The starting design was a 64-residue minibinder directed at 3-hydroxybutyryl-CoA dehydratase from Syntrophomonas.

Target sequence: MSDRKPYKLLILDIIDSIATVTLHASPVNALSQLLLDEISTCFFKISQIQPRAVILTGNMNYGFSAGANIRELVNQNPQSNRQFFANLYQLFNQLENIPFPFIVAINRFAMGAGLELALCADIRVMDDNARVAAAGVNMGLVFGTQRLSRLVGLGQAKSMVLTGRQVFAHEAYDIGLVQYLSPPGQALNQAWKLAELIAQKSSLSVRGAKKVLNAGFDLPIDKGLHLEFEQLEKMLASEDFQQRTRAFLNKTAKN

Starting binder: MIDLSKDDEEFLEFLRSIVKPARDDDDDDDDDIAEIYYVIYNFFHPDDGISDDDVEELFERILR

Predicted starting complex, target first:
């Protein structure tokens, strides 16, 4: 790993094997090509470190993300815009498939590609005063249909995507878009507590479980169970499993 | 004649707090203002009871 350039639009902090990436692109964390490049570079560096978890959030003053930078979309030709979205899809696929837990803390708002970025995570924590929107149709775009529908079901996804309507935190929780709610301003703190909880578990087991959950979701159940069993076999043969079972037995072996 | 909830008023005040630090006379301020308008547009876009003129009024309220 090497130090390249400092990030201009985000901040990376690593504390106790937990990485926190904070978007810092004034005024609303719009996803410019530069910010996408920095996210890509940042998560590549994080992958070299192999943290126990990574948290992504927006800085307190700008919200989580307003999605694609509108000035770039308006000022670029159609081929450049096509390339921007191709890069975006590629980045989001990479983020979704990082081999360690990925938690997003949604502060204040997430819309369009900003919402889709949050949907790439394994777990979402949302401030009670935050709101989201699958806003593509407001600008005549088709975007963000596939991850959303898998999380909230086809009916709710159509309700959100076809109207572009805002969805508040309690509805987002009720429909399964987010897994946790927090008091205003506390989404990052709650995400950090979840990361600490995960960091206390077997890293090998947590990573294996994420891999099987992601790979098996769209498979017939018997093929998903085969993937699970392959990971289970690896865990049973691991030193991590042996050490944890010995530690458990030592705690229960009084005298 | 927009009937805003308390949550909507608080959200607009949050956006106003972003606008105040961003209002310098350099060219980056114009880019920042457009991005904030985009947020207002997409959350308050024309639908039952909220017109394009209403969205513009909301945007002007945060600029003052």
């Amino acid at each position: 790993m090497s130090d390249r350039k400092p990030y201009k639009l985000l901040i990376l902090d690593i504390i106790d094997s937990i990485a926190t990436v904070t978007l810092h692109a004034s005024p609303v964390n719009a996803l410019s090509q530069l910010l996408l490049d920095e996210i890509s570079t940042c998560f590549f560096k994080i992958s070299q470190i192999q943290p126990r978890a990574v948290i992504l959030t927006g800085n307190m003053n700008y919200g989580f993300s307003a999605g694609a930078n509108i000035r770039e979309l308006v000022n670029q030709n159609p081929q450049s815009n096509r390339q921007f979205f191709a890069n975006l899809y590629q980045l989001f696929n990479q983020l979704e498939n990082i081999p360690f837990p990925f938690i997003v803390a949604i502060n204040r708002f997430a819309m369009g590609a900003g919402l889709e970025l949050a949907l790439c995570a394994d777990i979402r924590v949302m401030d009670d005063n935050a709101r989201v929107a699958a806003a593509g149709v407001n600008m005549g775009l088709v975007f963000g249909t596939q991850r959303l529908s898998r999380l909230v079901g086809l009916g709710q996804a159509k309700s959100m995507v076809l109207t572009g309507r805002q969805v508040f935190a309690h509805e987002a929780y009720d429909i399964g878009l987010v897994q946790y709610l927090s008091p205003p301003g506390q989404a990052l703190n709650q995400a950090w507590k979840l990361a600490e909880l995960i960091a206390q578990k077997s890293s090998l087991s947590v990573r294996g479980a994420k891999k099987v959950l992601n790979a098996g979701f769209d498979l017939p159940i018997d093929k998903g169970l085969h993937l699970e069993f392959e990971q289970l076999e690896k865990m049973l043969a691991s030193e991590d499993f042996q050490q944890r079972t010995r530690a458990f037995l030592n705690k229960t072996a009084k005298n | 004649m927009i009937d805003l909830s308390k949550d909507d008023e608080e959200f607009l005040e949050f956006l106003r707090s972003i606008v105040k630090p961003a209002r310098d006379d350099d060219d980056d301020d114009d880019d920042d203002i457009a991005e904030i308008y985009y947020v207002i547009y997409n959350f308050f876009h024309p639908d039952d009871g909220i017109s394009d003129d209403d969205v513009e009024e909301l945007f002007e309220r945060i600029l003052r």

All structures and binding outcomes described here were computed, and none was measured.

The binder lay against the target with two helices. On the first, Phe11 and Phe14 rested on target Phe109, while Asp8 and Glu10 formed salt bridges with target Arg131 and Arg108. The second ran from target Arg71 and Pro27 toward Asn138, placing Tyr38, Val39, Asn42 and Phe43 around target Met111. Each variant was built on the current lead, the best design to that point, and compared with it.

The first variant changed Asp31 to Glu and Glu35 to Gln. Asp31 had paired with target Arg71, and Glu35 had touched target Pro27 and Asn69 and hydrogen-bonded to the backbone of Ile70 and Arg71. After these edits, predicted affinity was level with that of the starting design, which remained the lead. Glu31 kept the salt bridge, and Gln35 kept the bond to target Ile70 while touching Ala30. Similar side chains apparently did similar work.

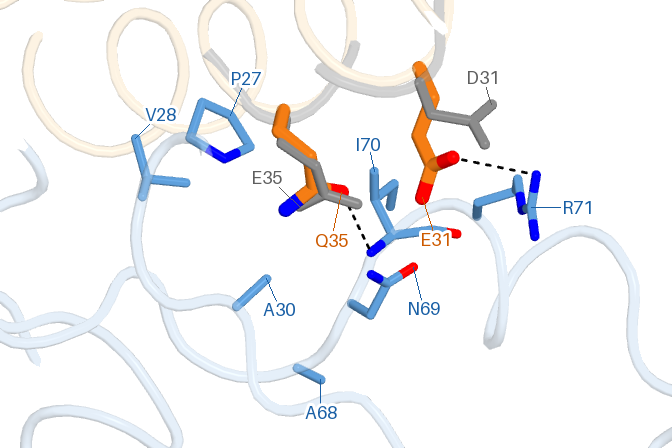
Glu35 to Gln and Asp31 to Glu near target Ile70 and Arg71, with old side chains gray, new ones orange and target residues blue. Each close-up shows one of several predicted models, with close polar atoms joined by dashes; the text follows the consensus of the predictions, so the two can differ.

Next came Glu35 to Met, Ile36 to Leu and Tyr41 to Glu. Ile36 had rested on target Pro27 and Tyr41 on Met139, while Glu35 held its backbone bonds. With these edits, the modelled binder plausibly bound worse, and they were dropped. Met35 lay against target Val28, Ala30, Asn69 and Ile70 without hydrogen bonding, Leu36 only grazed Val28, and Glu41 found no steady partner. Any of these changes could have contributed.

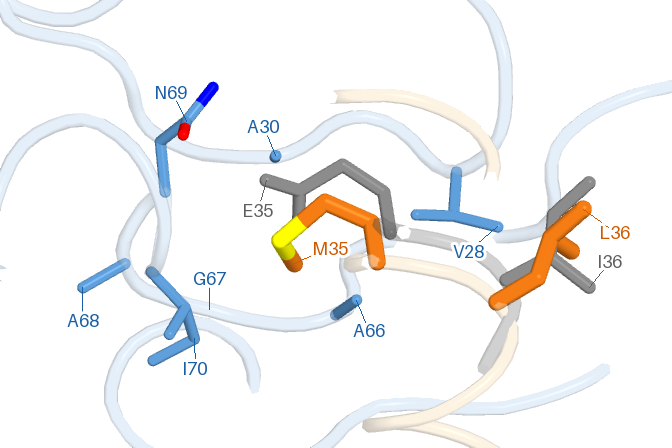
Glu35 to Met and Ile36 to Leu near target Val28, Ala30, Asn69 and Ile70.

Another variant combined Asp32 to Gln, Val39 to Tyr and Phe43 to Leu. Asp32 had touched target Pro27, Val39 had sat among target Val28, Phe109 and Met111, and Phe43 had spanned Phe109, Met111, Arg131, Val132, Ala133 and Gln166. The edits yielded a far looser predicted binder and were discarded. It could not be placed reliably on the target. Tyrosine may have crowded a space suited to valine, while leucine offered less surface than the ring it replaced.

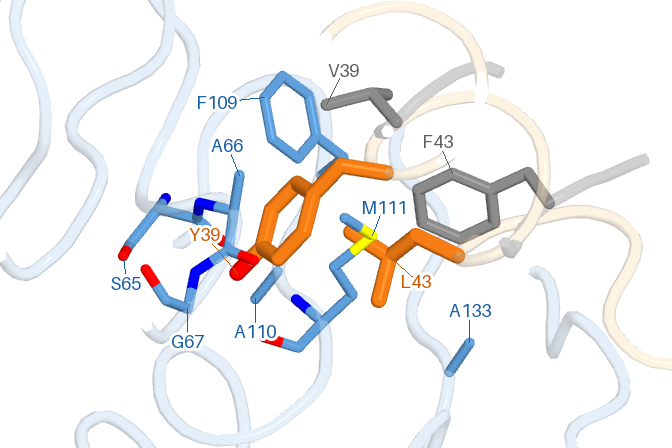
Phe43 to Leu and Val39 to Tyr, laid onto the earlier design's pose, near target Phe109, Met111 and Ala133.

Pro46 to Gly and Asp47 to Ser altered a binder loop, and Phe59 to Met altered the third helix. None of the old residues had steadily touched the target. The computed verdict was stabilizing for binding, and this variant became the lead. Ser47 merely brushed target Gln166, and binder Glu35 exchanged its contacts with target Ile70 for a hydrogen bond to Asn69. These contacts did not explain the gain, though a more flexible loop might have helped.

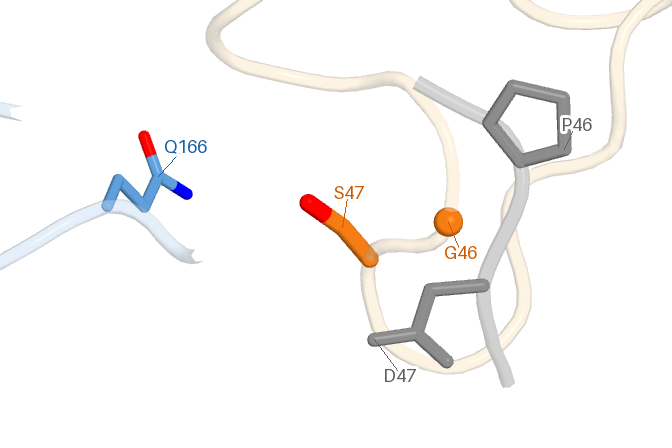
Pro46 to Gly and Asp47 to Ser beside target Gln166.

The following variant made Lys6 to Asp, Asp32 to Lys and Asn42 to Leu. Lys6 had no steady partner and Asp32 lay on target Pro27. Asn42 had touched target Met111 and Ala135 and bonded to Asn138 through both side chain and backbone. Binding was expected to be weaker than the lead's, so the edits were set aside. Asp6 stayed clear of the target, and Lys32 added a hydrogen bond to target Ser26. Leu42 reached target Met139 but kept only the backbone bond to Asn138, a possible cost that this combination could not isolate.

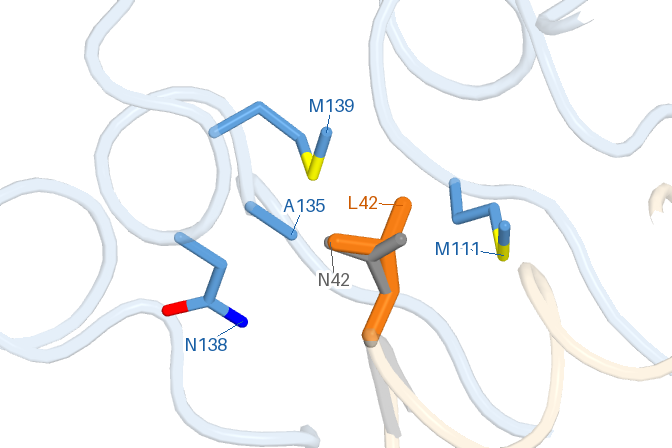
Asn42 to Leu among target Met111, Ala135, Asn138 and Met139.

Phe43 to Leu was then paired with Phe44 to Tyr. Phe43 had covered the target's strands, whereas Phe44 had only skimmed target Arg131. After the edits, the binder showed a predicted loss in affinity, and the lead stood. Tyr44 hydrogen-bonded to target Arg131 and touched Gln166, but binder Asp7 lost its bond to Arg131. Leu43 gained a backbone bond to target Gln166 yet no longer reached Phe109, Val132 or Ala133. The new polar contacts probably could not replace the ring's broad coverage.

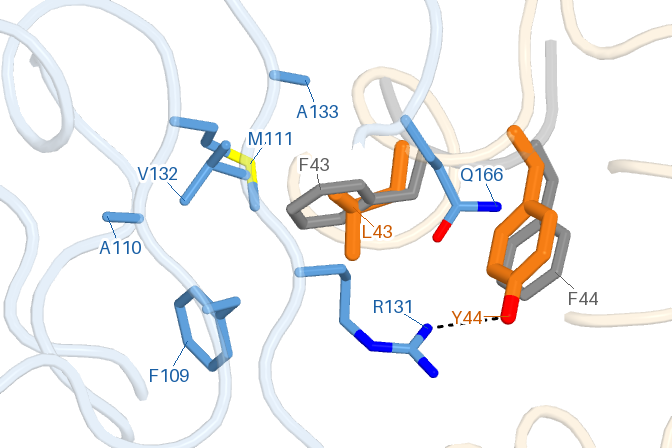
Phe43 to Leu and Phe44 to Tyr near target Phe109, Met111, Arg131 and Gln166.

Ala22 to Ile came together with Asp32 to Lys. Ala22 had made no steady contact, and Asp32 had touched target Pro27. With this pair, the modelled binder plausibly bound better, and it took over as lead. Both new side chains lay against target Pro27. Proline presents a nonpolar ring, so the longer reach of isoleucine offered a reasonable explanation, although lysine may have shared the credit.

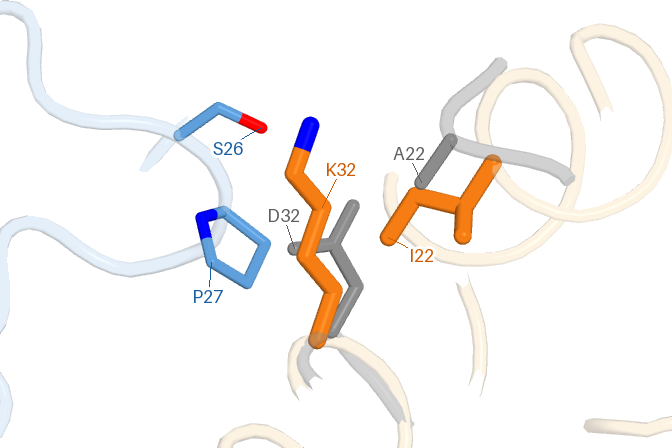
Asp32 to Lys and Ala22 to Ile beside target Ser26 and Pro27.

The next edits were Asp8 to Lys and Ile22 to Asp. Asp8 had formed a salt bridge with target Arg131, and Ile22 had covered Pro27. They yielded a much looser binder in the prediction and were not kept. No dependable pose emerged. Lysine would have brought positive charge toward the arginine, and aspartate would have put a charge beside the proline ring, so both were likely liabilities.

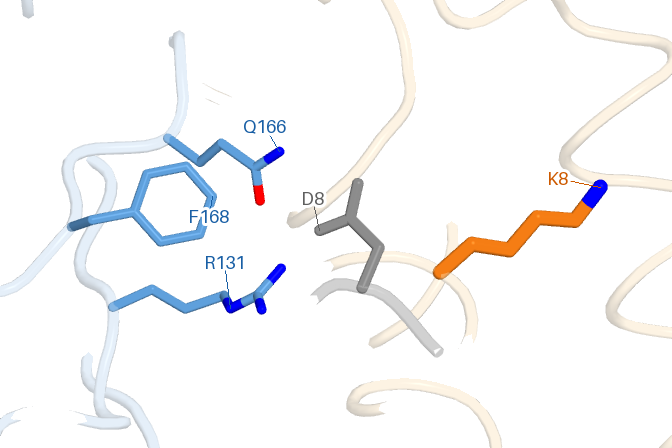
Asp8 to Lys, laid onto the earlier design's pose, near target Arg131, Gln166 and Phe168.

Phe11 to Asp was tried with Lys32 to Arg. Phe11 had rested on target Phe109 and Arg131, and Lys32 on Pro27. The change was computed to be strongly destabilizing for binding, leaving the lead in place. The binder's position became uncertain. Since arginine preserved the charge at position 32, the likelier cause was the loss of a ring that could lie against both an aromatic neighbour and an arginine.

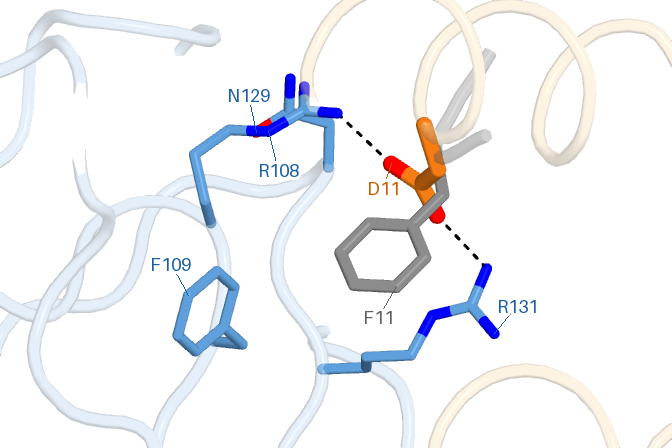
Phe11 to Asp near target Arg108, Phe109 and Arg131.

A further variant carried Phe14 to Trp, Ile22 to Arg and Val39 to Leu. Phe14 had touched target Asn61, Tyr62, Arg108 and Phe109, Ile22 had touched Pro27, and Val39 had met Val28, Phe109 and Met111. Expected binding was far weaker than the lead's, and the variant was abandoned. Trp14 retained only target Arg108 and Phe109, Arg22 had no steady partner, and Leu39 traded target Val28 for Ala66. Binder Ile18 also left target Pro27. The bulkier side chains seemed to spoil the fit along the target's loops.

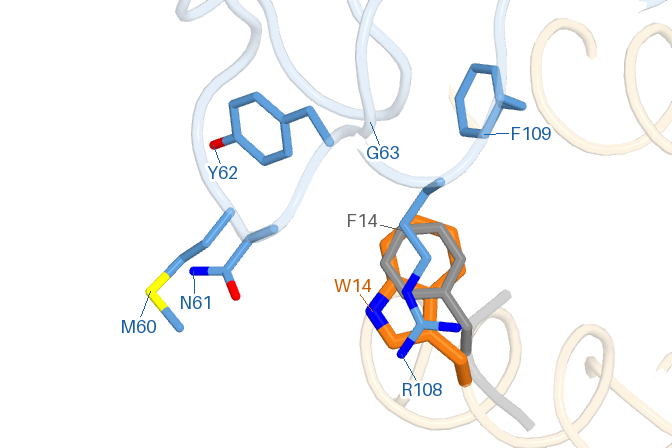
Phe14 to Trp among target Asn61, Tyr62, Arg108 and Phe109.

Ile22 to Gln and Lys32 to Met replaced two residues that had both rested on target Pro27. After these edits, predicted affinity fell below the lead's, and neither was retained. Met32 still touched the proline, but Gln22 instead hydrogen-bonded to target Ser26. An exposed hydrogen bond competes with water and may have been worth less than isoleucine's nonpolar contact.

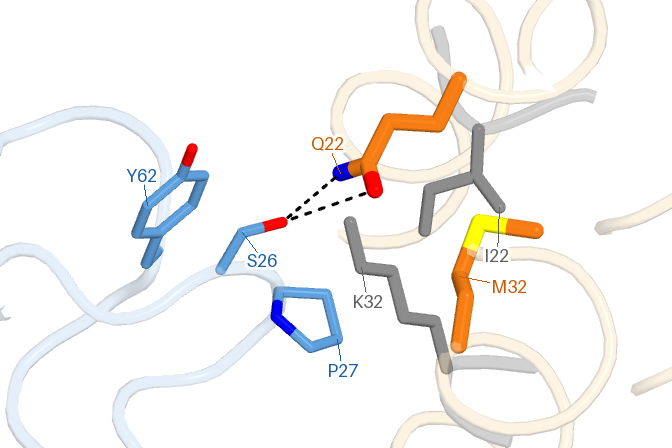
Ile22 to Gln and Lys32 to Met near target Ser26, Pro27 and Tyr62.

Phe11 to Leu was combined with Ala34 to Val. Phe11 had lain on target Phe109 and Arg131, while Ala34 had just grazed Arg71. With these in place, the modelled binder plausibly bound far worse, and the lead was unchanged. No reliable placement was found. Taken with the aspartate variant, this suggested that position 11 needed a flat ring as well as hydrophobicity, although valine, a poorer helix former than alanine, may also have hurt.

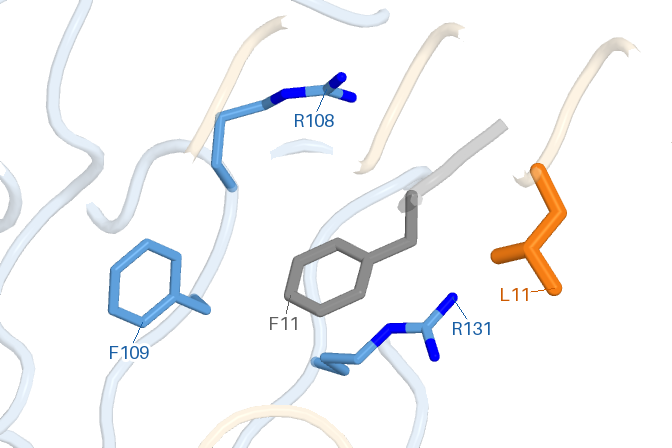
Phe11 to Leu, laid onto the earlier design's pose, near target Arg108, Phe109 and Arg131.

Then came Ile36 to Val, Tyr37 to Lys and His45 to Thr. Only Ile36 had held a steady contact, with target Pro27. The edits yielded a tighter predicted binder, which became the lead. Val36 kept the proline contact, Thr45 reached target Asn138, and Lys37 stayed off the interface. Binder Ile18 also gained target Tyr62. These additions may have reflected a closer overall fit, but no single edit could be credited.

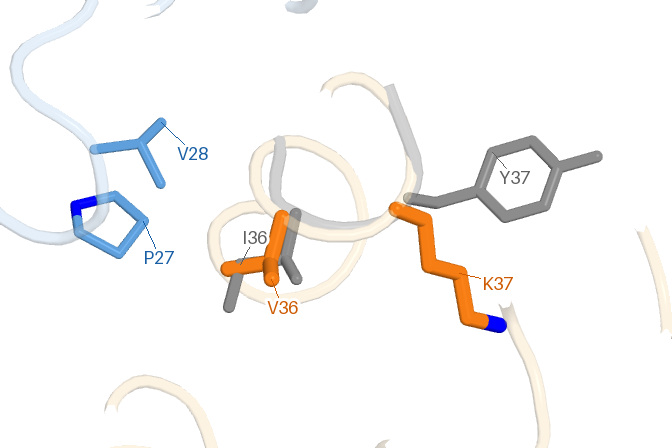
Ile36 to Val and Tyr37 to Lys near target Pro27 and Val28.

Asp30 to Glu, Tyr38 to Gln and Asn42 to Leu were made together. Binder Asp30 had no steady partner, Tyr38 had covered target Ile70, Met111 and Met139, and Asn42 had bonded to Asn138. The computed verdict was neutral for binding, so the lead was kept. Glu30 remained free. Gln38 left the methionines and hydrogen-bonded to the backbone of target Ala68 and Ile70, while Leu42 touched both methionines and again lacked the side-chain bond. Polar and nonpolar roles may have been swapped, which could explain why Leu42 was tolerated here.

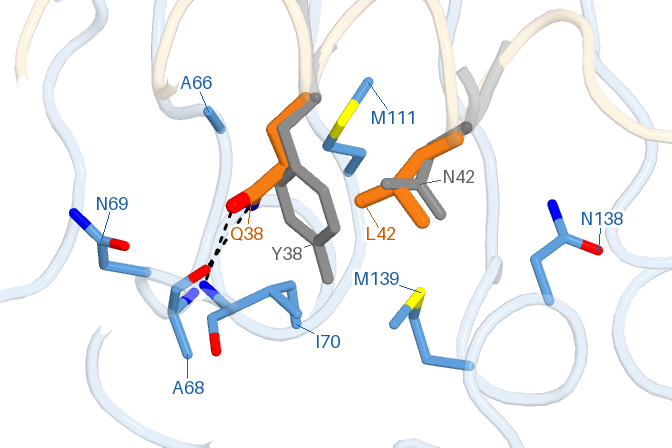
Asn42 to Leu and Tyr38 to Gln near target Ala68, Ile70, Met111 and Met139.

Another variant made Glu10 to Lys, Phe14 to Lys and Phe43 to Val. Glu10 had paired with target Arg108, Phe14 had spanned Asn61, Tyr62, Arg108 and Phe109, and Phe43 had covered the strands. Binding was expected to be weaker than the lead's, and the edits were dropped. Lys10 lost the salt bridge, Lys14 put its charge near target Arg108, and Val43 reached only Met111 and Arg131. Repulsion and reduced nonpolar contact probably both contributed.

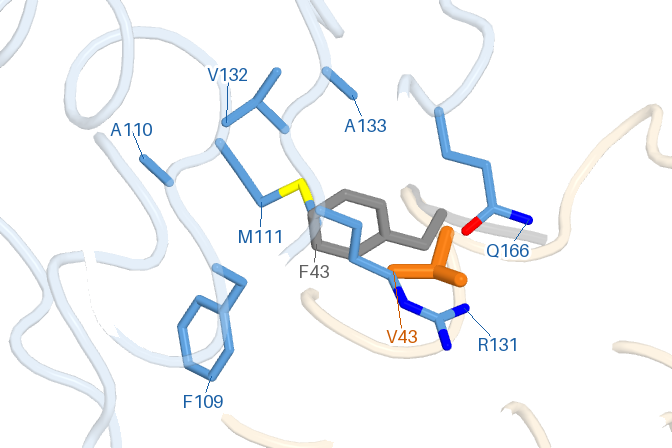
Phe43 to Val near target Phe109, Met111, Arg131 and Ala133.

The best design overall therefore carried Ala22 to Ile, Asp32 to Lys, Ile36 to Val, Tyr37 to Lys, His45 to Thr, Pro46 to Gly, Asp47 to Ser and Phe59 to Met. It was predicted to bind far better than the starting design, with a confidently modelled interface in which Lys32 also hydrogen-bonded to target Ser26.

Final binder: MIDLSKDDEEFLEFLRSIVKPIRDDDDDDDDKIAEVKYVIYNFFTGSDGISDDDVEELMERILR

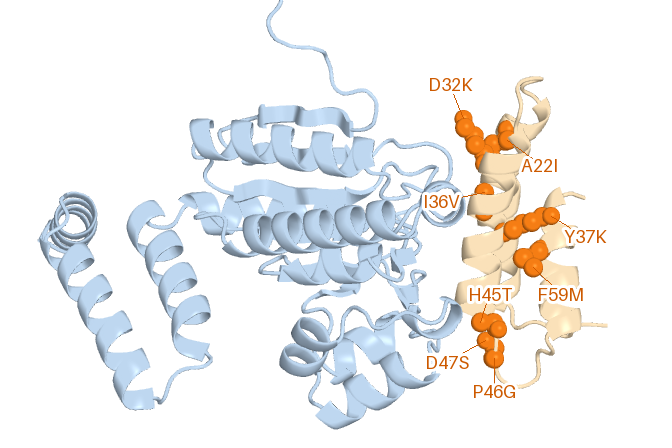
The whole final complex, with the target pale blue, the binder pale orange and side chains that differ from the start as orange spheres.

For this target, the predictions favored phenylalanine at binder positions 11, 14 and 43 around target Phe109, with a compact valine at 39. They favored nonpolar cover for target Pro27 from Ile18, Ile22 and Val36, joined by Lys32, and acidic residues at 8, 10 and 31 facing target Arg131, Arg108 and Arg71. Near target Met111 and Met139, Tyr38 with Asn42 served about as well as Gln38 with Leu42. Because edits always came in groups, these preferences remained inferences. The changes to avoid, by the same predictions, were replacing the three phenylalanines, enlarging position 39, making position 22 polar or charged, and bringing positive charge toward target Arg108 or Arg131.